Designing a minibinder against an Hsp90 ATPase activator homologue

The target is the Activator of Hsp90 ATPase homologue 1/2-like C-terminal domain-containing protein from Comamonadaceae.

Target sequence: MPDPVLVRVTHRYNVSVERVFDAWLTPAQAARFLFATRTGNVLQCQIKPEVGGGFTVTDRRPIGDGEESFFDAEHRGTYVEIDRPSRLVFDFGVEPFLSPPTRVTLDFVPMGISICELVLTHQLGEGAEARAYAERTRQGWTRMLEQLEKILSTRSWGFKTVA

Starting binder sequence: SNKYLVIALLMEFQDDPNSKKLYALFGELAELVRRRQRAEARGPRADAKAEIARLDKKIDKVIAKIKAEADELERRRQ

Modelled complex:
Amino acid sequence: MPDPVLVRVTHRYNVSVERVFDAWLTPAQAARFLFATRTGNVLQCQIKPEVGGGFTVTDRRPIGDGEESFFDAEHRGTYVEIDRPSRLVFDFGVEPFLSPPTRVTLDFVPMGISICELVLTHQLGEGAEARAYAERTRQGWTRMLEQLEKILSTRSWGFKTVA
Amino acid sequence: SNKYLVIALLMEFQDDPNSKKLYALFGELAELVRRRQRAEARGPRADAKAEIARLDKKIDKVIAKIKAEADELERRRQ
């Protein structure tokens, strides 16, 4: 009996669970980590934070050496569950390849007043393709969650200026 | 299994400075898929079905090129 391929990534943050949760639903913050690439430029980050709503993050990526040679990677999600600050579930796709979508589940676990853990689970479906690319998918989520940590830590570096 | 799953997964997380050729192939594929969607929207016409069949052959070739390029990038990345 074949089981679905699951990717699971866990990341600890030294901020409140509410701050980590809200970054996924705040366009100004999400645009800095959510499907953004180092060589790309996020042109659009729109979020309707309600079940049945969704997000669109468009990252413009260069395809040649010219200034006018780009591919616009349009990432879309549809929210299935929003339970602030504990859980966020969305169906993920990329234009024009949205069907069938894959499901991403985010569980936000408080570990103390200003410490929490994010557990991300991405259901890739069944089959050889899902298995073949699971590790690359895990690595991608890992980098994205590390970028989120940098974003949240950058907002706190002002402590040095108070001294 | 969904032949576009690989594309979504690669597009989602391909953050390699040598990825321009891969992104160009993604652009080529996206255009073919949009043409296929427009042909589908014309309904069950013989010319639309013929065009979809031609596009599917091209789509499969571009997907093969994407997989080959992605594997080459992975090999180089170590």

Every structure here, and every gain, loss or lack of change in affinity, is computed rather than measured.

Round 1. Q: What happens when the binder takes Met11Ile in helix 1 and Tyr23Asp in helix 2? A: Predicted affinity increases, and this variant becomes the incumbent, the design to build on and beat. Ile11 keeps methionine's backbone hydrogen bond to target Arg61 and its packing against Phe71, Val94 and Phe97, giving up Ala73. Binder Asp23 trades target Ile63 for Phe71 and adds a salt bridge to Arg61, while binder Glu12 gains target His75 and binder Phe13 gains target Phe92 and His122. The new charge pair plausibly helps, but the replacements cannot be credited separately.

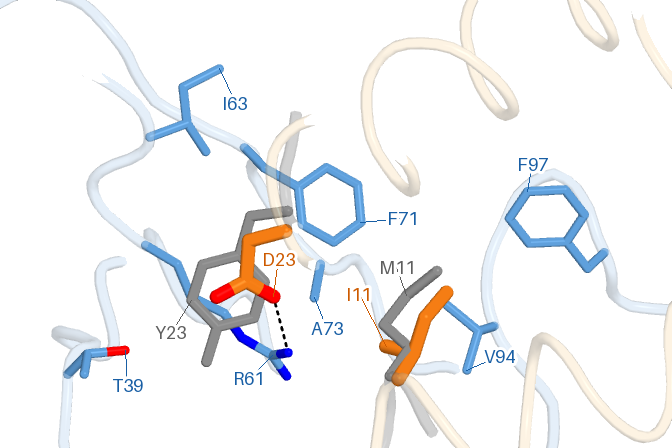
Met11Ile and Tyr23Asp, with old side chains in gray, new ones in orange, and target residues including Arg61, Phe71 and Phe97 in blue. Each close-up shows one of several predicted models, with close polar atoms joined by dashes; the text follows the consensus of the predictions, so the two can differ.

Round 2. Q: How does the incumbent respond to the reversal Ile11Met, paired with Glu74Asp in helix 3? A: Predicted affinity falls, so Ile11 and Glu74 stay. Met11 recovers target Ala73, and Asp74 forms a salt bridge with target Arg136, which glutamate only leaned against. However, binder Phe13, Asp23 and Ala30 lose touch with target Phe92, Phe71 and Phe97, respectively. Packing on these rings may be worth more than the added charge pair.

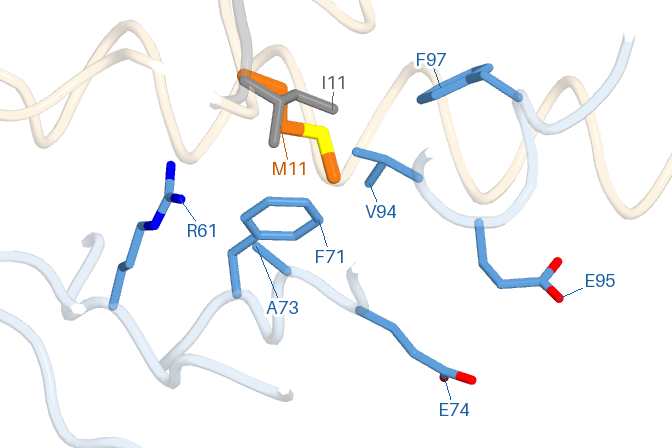
Ile11Met beside target Arg61, Phe71, Ala73, Val94 and Phe97.

Round 3. Q: What follows from Asp15Tyr, in the loop after helix 1, and Asp71Trp in helix 3? A: The pair is expected to reduce affinity greatly and is dropped. In the incumbent, Asp15 holds target Arg38 through hydrogen bonds and a salt bridge, and Asp71 pairs with target Arg136. The variant cannot be placed reliably, so its contacts are unknown, but removing the negative partners of both arginines is a likely cost.

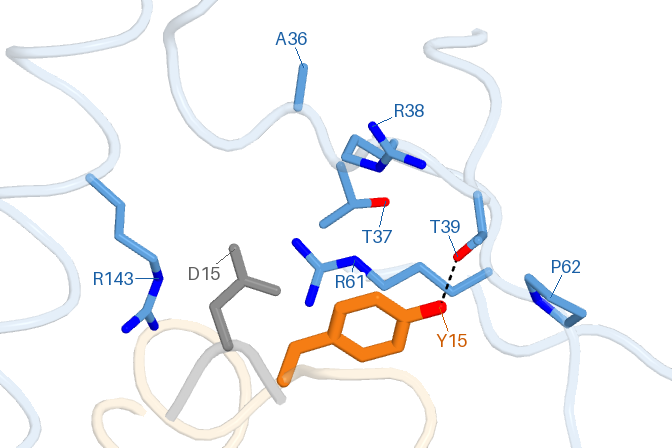
Asp15Tyr with target Thr37, Arg38 and Thr39.

Round 4. Q: What is the effect of Asn2Leu, near the start of helix 1, with Ala24Ser in helix 2? A: Predicted affinity decreases, and neither is kept. Asn2 grazes target Pro100, whereas leucine finds no lasting partner. Ser24 rests on target Ile63 as alanine does. Binder Phe13 also loses target Phe92, but these small differences do not clearly explain the result.

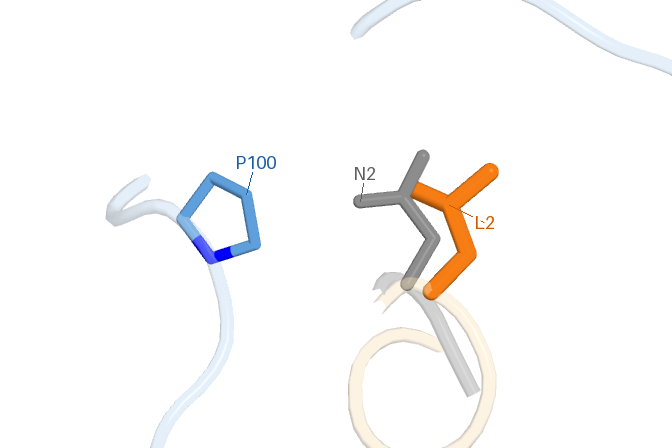
Asn2Leu near target Pro100.

Round 5. Q: How do the conservative replacements Gln14Asn, in the loop, and Val33Ile, in helix 2, fare? A: They are predicted to impair binding, and the incumbent stands. The shorter Asn14 lacks glutamine's hydrogen bond to target Arg136 and only brushes Thr37 and Arg61. Ile33 still covers target Pro96 and Phe97, but binder Arg34 loses that proline and binder Phe13 loses target Phe92. Either the missing bond or the disturbed packing could be responsible.

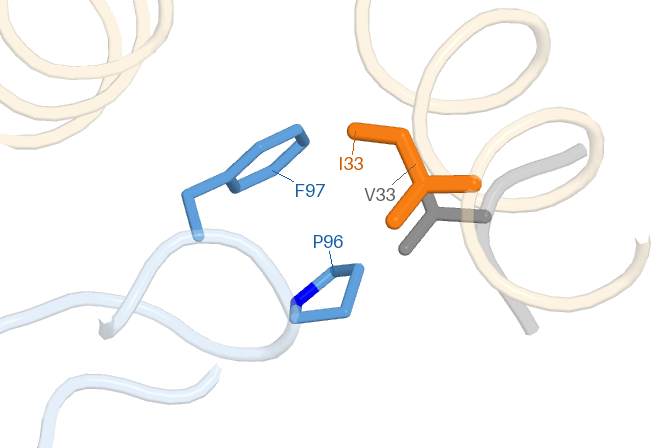
Val33Ile against target Pro96 and Phe97.

Round 6. Q: What about Phe13Asn, at the end of helix 1, together with Ala70Glu in helix 3? A: Predicted affinity falls steeply, and both are discarded. The incumbent's Phe13 nestles among target Phe92, His122, Thr137, Gly140, Trp141 and Met144, while its Ala70 just reaches target Arg136. No trustworthy bound arrangement emerges for the variant, so contacts cannot tell whether the small amide or the new charge is to blame.

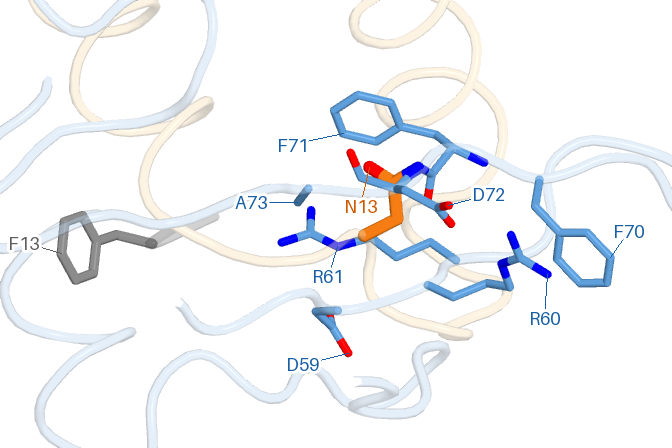
Phe13Asn, with the variant overlaid on the earlier design's pose and target Arg61, Phe71 and Ala73 among the residues drawn.

Round 7. Q: Where do Leu10Gln in helix 1 and Asp15Ala in the loop take the design? A: Predicted affinity decreases, leaving the incumbent in place. Gln10 keeps leucine's contact with target Tyr133 and adds Arg136, but Ala15 retains only target Thr37 and lets go of Arg38. Binder Glu12 gains a salt bridge to target Arg61, while binder Phe13 and Glu74 lose some packing. As in round 3, the missing aspartate is a reasonable suspect, since a methyl group cannot replace its charge or side-chain hydrogen bonding.

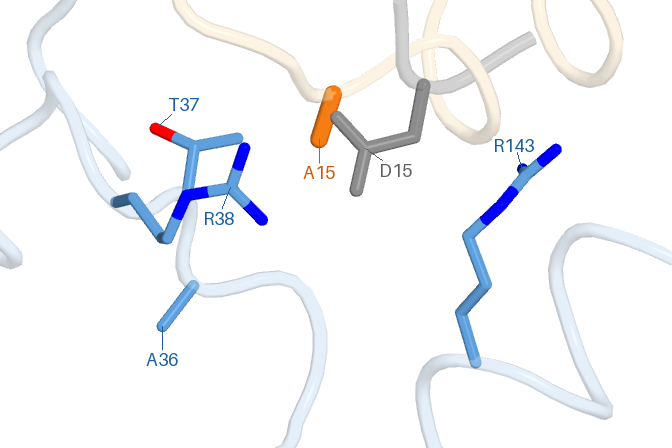
Asp15Ala beside target Ala36, Thr37, Arg38 and Arg143.

Round 8. Q: What comes of Glu12Tyr in helix 1 and Ser19Tyr in the loop? A: They are predicted to impair binding severely and are not adopted. Glu12 sits against target Phe35 and Phe92 and hydrogen-bonds to His75. In the variant the binder shifts, and Tyr12 meets target Gly140 instead. Position 19 moves from the fringe of target Thr39 to Arg136, and binder Val6, Leu10 and Ile11 lose packing. A rigid ring may simply not fit the space that position 12 occupies.

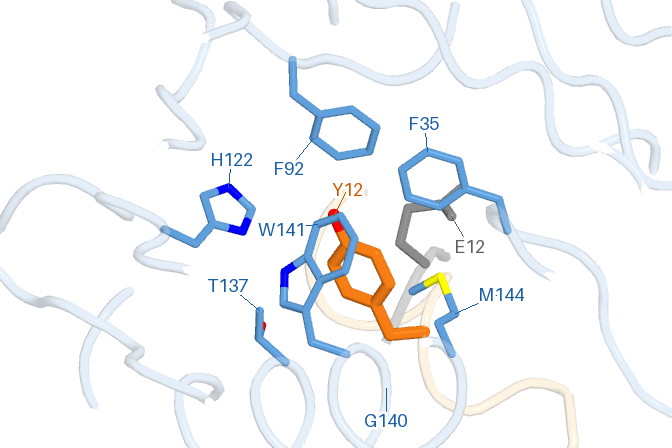
Glu12Tyr with target Phe35, Phe92, Gly140 and Trp141.

Round 9. Q: What does Lys20Ala, in helix 2, do on its own? A: Predicted affinity is essentially unchanged, and the incumbent keeps its lysine. That side chain lies along target Pro62, Ile63 and Gly64, whereas alanine reaches only Ile63. The extra contact with this target loop apparently contributes little.

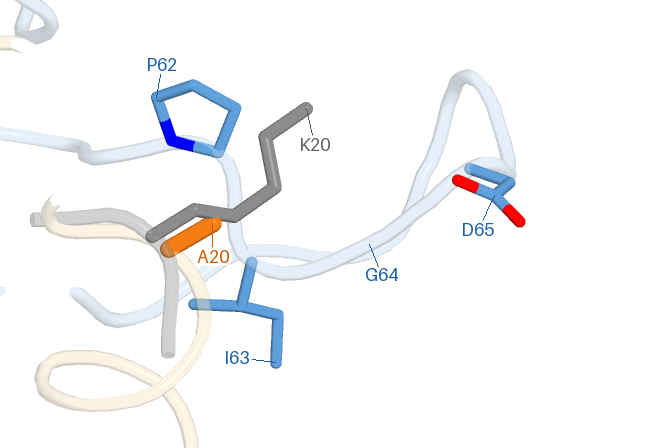
Lys20Ala alongside target Pro62, Ile63, Gly64 and Asp65.

Round 10. Q: How does Phe13Thr in helix 1 combine with Asp23Leu in helix 2? A: The combination is expected to reduce affinity and is set aside. The binder moves, and Thr13 merely skims target Arg61, away from phenylalanine's site. Leu23 lies against target Arg61 and Ile63 but cannot form aspartate's salt bridge, and binder Asp15 loses its own bridge to target Arg38. The lost charge pairs may matter as much as the change at position 13.

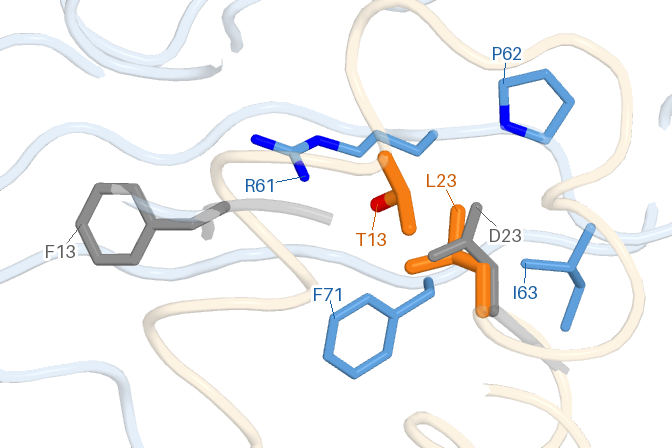
Phe13Thr and Asp23Leu, with the old binder superposed on the new pose, near target Arg61, Ile63 and Phe71.

Round 11. Q: What happens with Leu29Tyr in helix 2 and Arg77Tyr near the end of helix 3? A: Predicted affinity decreases sharply, so neither goes forward. Tyr29 touches target Phe97 as leucine does, but Tyr77 gives up arginine's hydrogen bond to target Gln139 without finding a stable substitute. Binder Glu12, Phe13 and Asp23 also lose packing, which suggests that the disturbance spreads beyond the replaced residues.

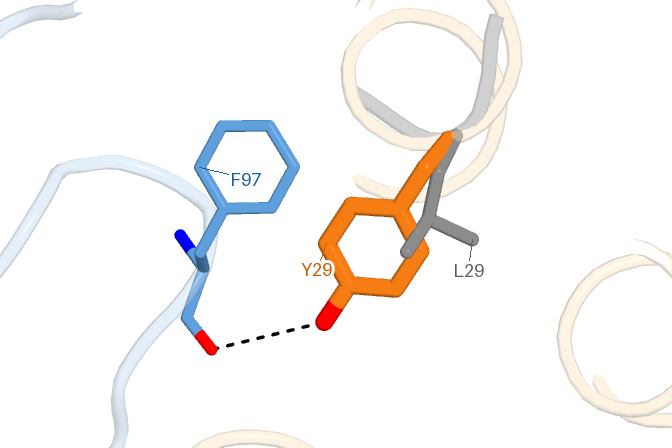
Leu29Tyr next to target Phe97.

Round 12. Q: How do Asp16Leu in the loop and Glu74Met in helix 3 affect the design? A: Predicted affinity falls, and both acids are retained. Asp16 lightly touches target Arg38 and Thr39, while Leu16 has no consistent contact. Met74 stays against target Arg136, but binder Asp15 loses a backbone hydrogen bond to target Arg38. Acids near these arginines may help through general charge attraction, even without a salt bridge.

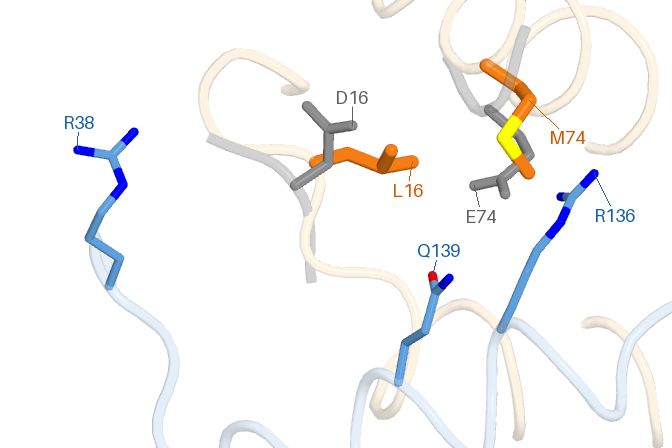
Glu74Met and Asp16Leu with target Arg38, Arg136 and Gln139.

Round 13. Q: What results from Glu12Asn in helix 1 plus Asp71Glu in helix 3? A: Predicted affinity holds about level, and the incumbent remains. Asn12 preserves the packing on target Phe35 and Phe92 and the hydrogen bond to His75, while Glu71 preserves the salt bridge to target Arg136. Unless opposing effects cancel, position 12 does not need a charge and position 71 accepts either acid.

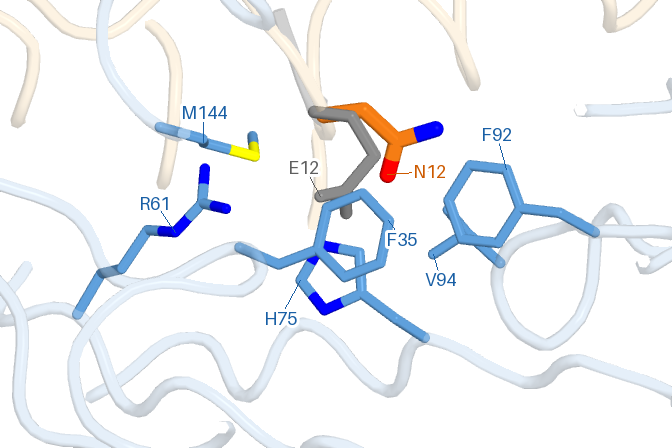
Glu12Asn among target Phe35, His75 and Phe92.

Round 14. Q: What does the single replacement Phe13Gln do at the end of helix 1? A: Predicted affinity rises, and Gln13 joins the incumbent. Glutamine leaves most of the ring's partners, lying against target Arg136 and Thr137 with a backbone hydrogen bond to Arg143. Binder Glu12 loses packing on target His75 but now touches and hydrogen-bonds to Trp141. Glutamine's length may suit this polar rim while freeing room for its neighbor. The shorter asparagine and threonine of rounds 6 and 10 come with other replacements, so those rounds do not establish a need for the ring.

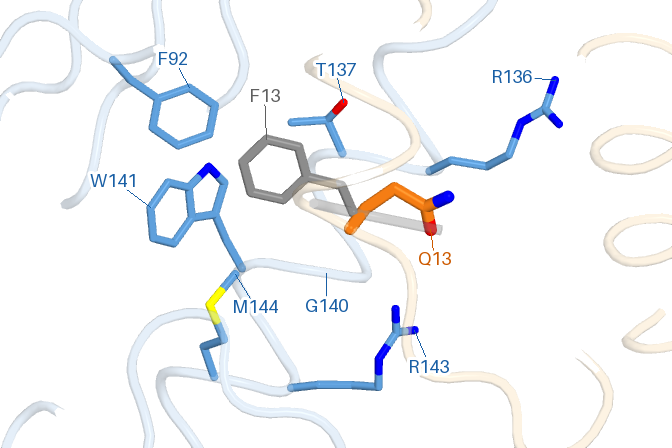
Phe13Gln with target Arg136, Thr137, Trp141 and Arg143.

Round 15. Q: How does this incumbent take Ile11Leu in helix 1 and Asp15Ser in the loop? A: The pair is predicted to impair binding and is left behind. Leu11 contacts target Phe35, Trp141 and Met144 in place of isoleucine's Arg61, Phe71, Val94 and Phe97, and binder Glu12 loses its bond to target Trp141. Ser15 leaves target Thr37 and Arg38 for a faint contact with Arg143. Helix 1 seems to sit differently, perhaps because of altered side-chain branching or the missing aspartate anchor.

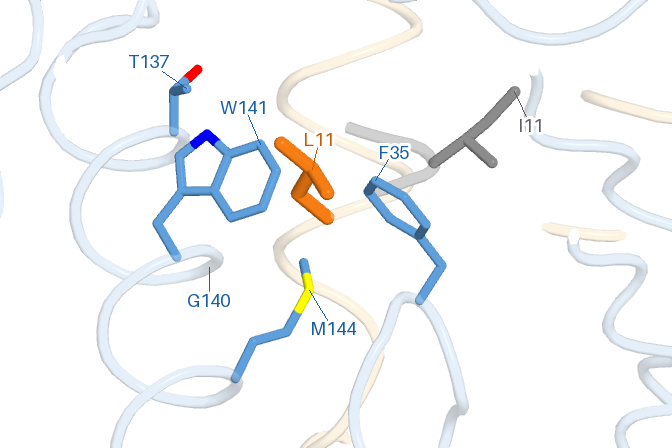
Ile11Leu, with the old binder overlaid on the new pose, beside target Phe35, Trp141 and Met144.

Round 16. Q: What follows from Gln13Gly and Gln14Ala, where helix 1 meets the loop? A: Predicted affinity falls by a wide margin, so both glutamines stay. Gly13 loses target Arg136, Thr137 and Arg143 and hardly reaches Gly140, while position 14 remains at the edge of target Thr37 and Arg61. The binder shifts, breaking the salt bridges from its Asp23 and Asp71 to target Arg61 and Arg136. Glycine's flexibility may loosen the end of the helix.

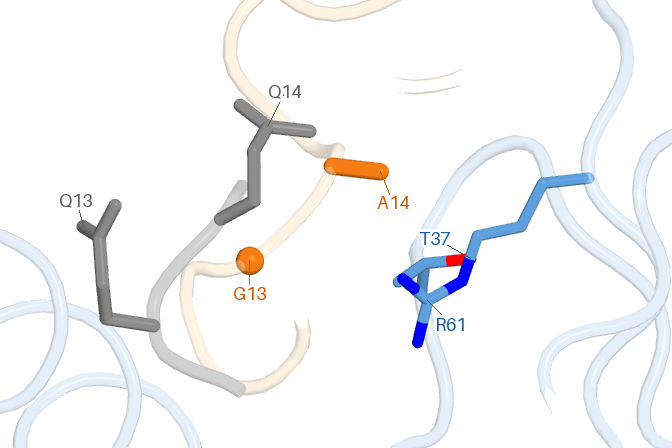
Gln13Gly and Gln14Ala, with the old binder superposed on the new pose, near target Thr37 and Arg61.

Round 17. Q: What is the effect of Pro17Trp in the loop with Glu74Gln in helix 3? A: They are expected to reduce affinity substantially, and the incumbent carries on. Its Pro17 sits at the margin of target Arg38 and Thr39, and its Glu74 rests on target Arg136. The variant's placement is too uncertain for contacts to explain the result, although losing proline's rigidity or glutamate's charge could matter.

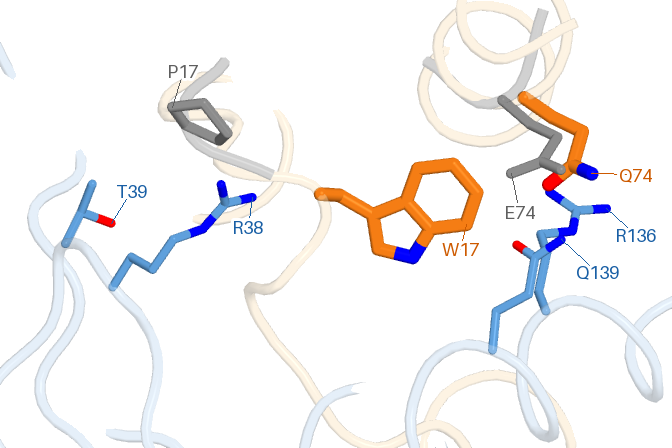
Glu74Gln and Pro17Trp, with the variant overlaid on the earlier design's pose, near target Arg38, Thr39, Arg136 and Gln139.

Round 18. Q: How do Glu12Met in helix 1 and Leu29Ala in helix 2 fare? A: They are expected to enhance affinity, and both are kept. Met12 gives up glutamate's hydrogen bond to target Trp141 but still packs against Phe35, Phe92 and Trp141, adding Thr137 and Met144. Ala29 maintains contact with target Phe97, and binder Asn2 gains a hydrogen bond to the backbone of target Glu126. A flexible, nonpolar chain probably suits this aromatic pocket better than a charge, though neither replacement is tested alone.

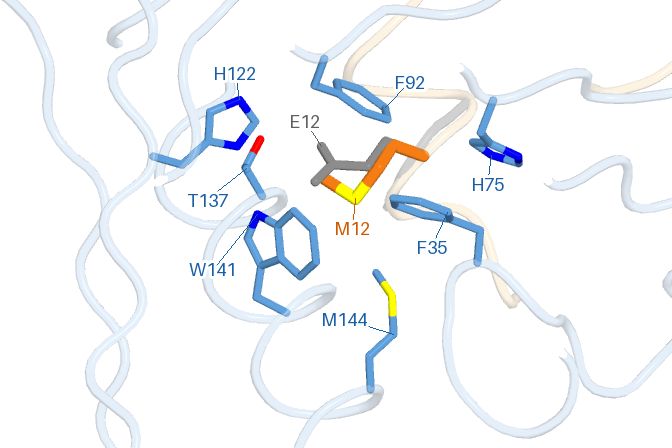
Glu12Met among target Phe35, Phe92, Thr137, Trp141 and Met144.

The best design overall comes from round 18 and carries Met11Ile, Glu12Met, Phe13Gln, Tyr23Asp and Leu29Ala. Its predicted affinity is far above that of the starting binder, and its interface is modelled with confidence.

Final binder sequence: SNKYLVIALLIMQQDDPNSKKLDALFGEAAELVRRRQRAEARGPRADAKAEIARLDKKIDKVIAKIKAEADELERRRQ

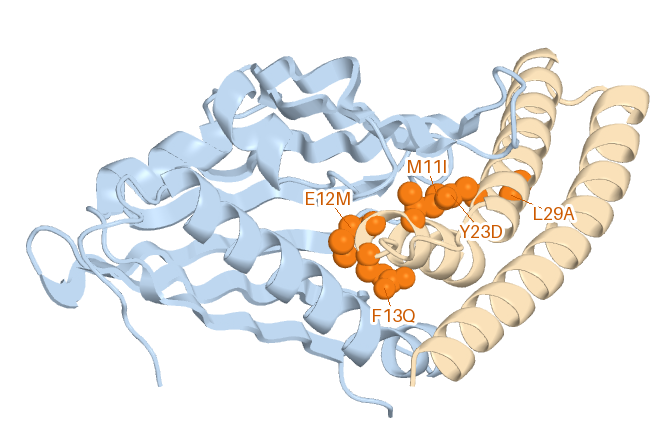
The whole final complex, with the target in pale blue, the binder in pale orange and side chains that differ from the start as orange spheres.

For this target, the predictions favor a nonpolar center: isoleucine at binder position 11 against target Phe71, Val94 and Phe97, and methionine at 12 in the pocket of target Phe35, Phe92 and Trp141. At binder position 13 they prefer glutamine to phenylalanine, the only gain traced to a single replacement. At 29, alanine is enough to reach target Phe97.

Around that center, they favor acids facing the target's arginines: binder Asp15 for Arg38, binder Asp23 for Arg61, and either acid at binder position 71, with Glu74 nearby, for Arg136. Binder position 20 tolerates trimming to alanine.

The warnings come from paired replacements, so each is tentative. The predictions argue against removing those acids, putting glycine or a short polar residue at binder position 13, exchanging Ile11 for leucine or methionine, and introducing bulky aromatics at 12, 29, 71, 77 or in the loop after helix 1.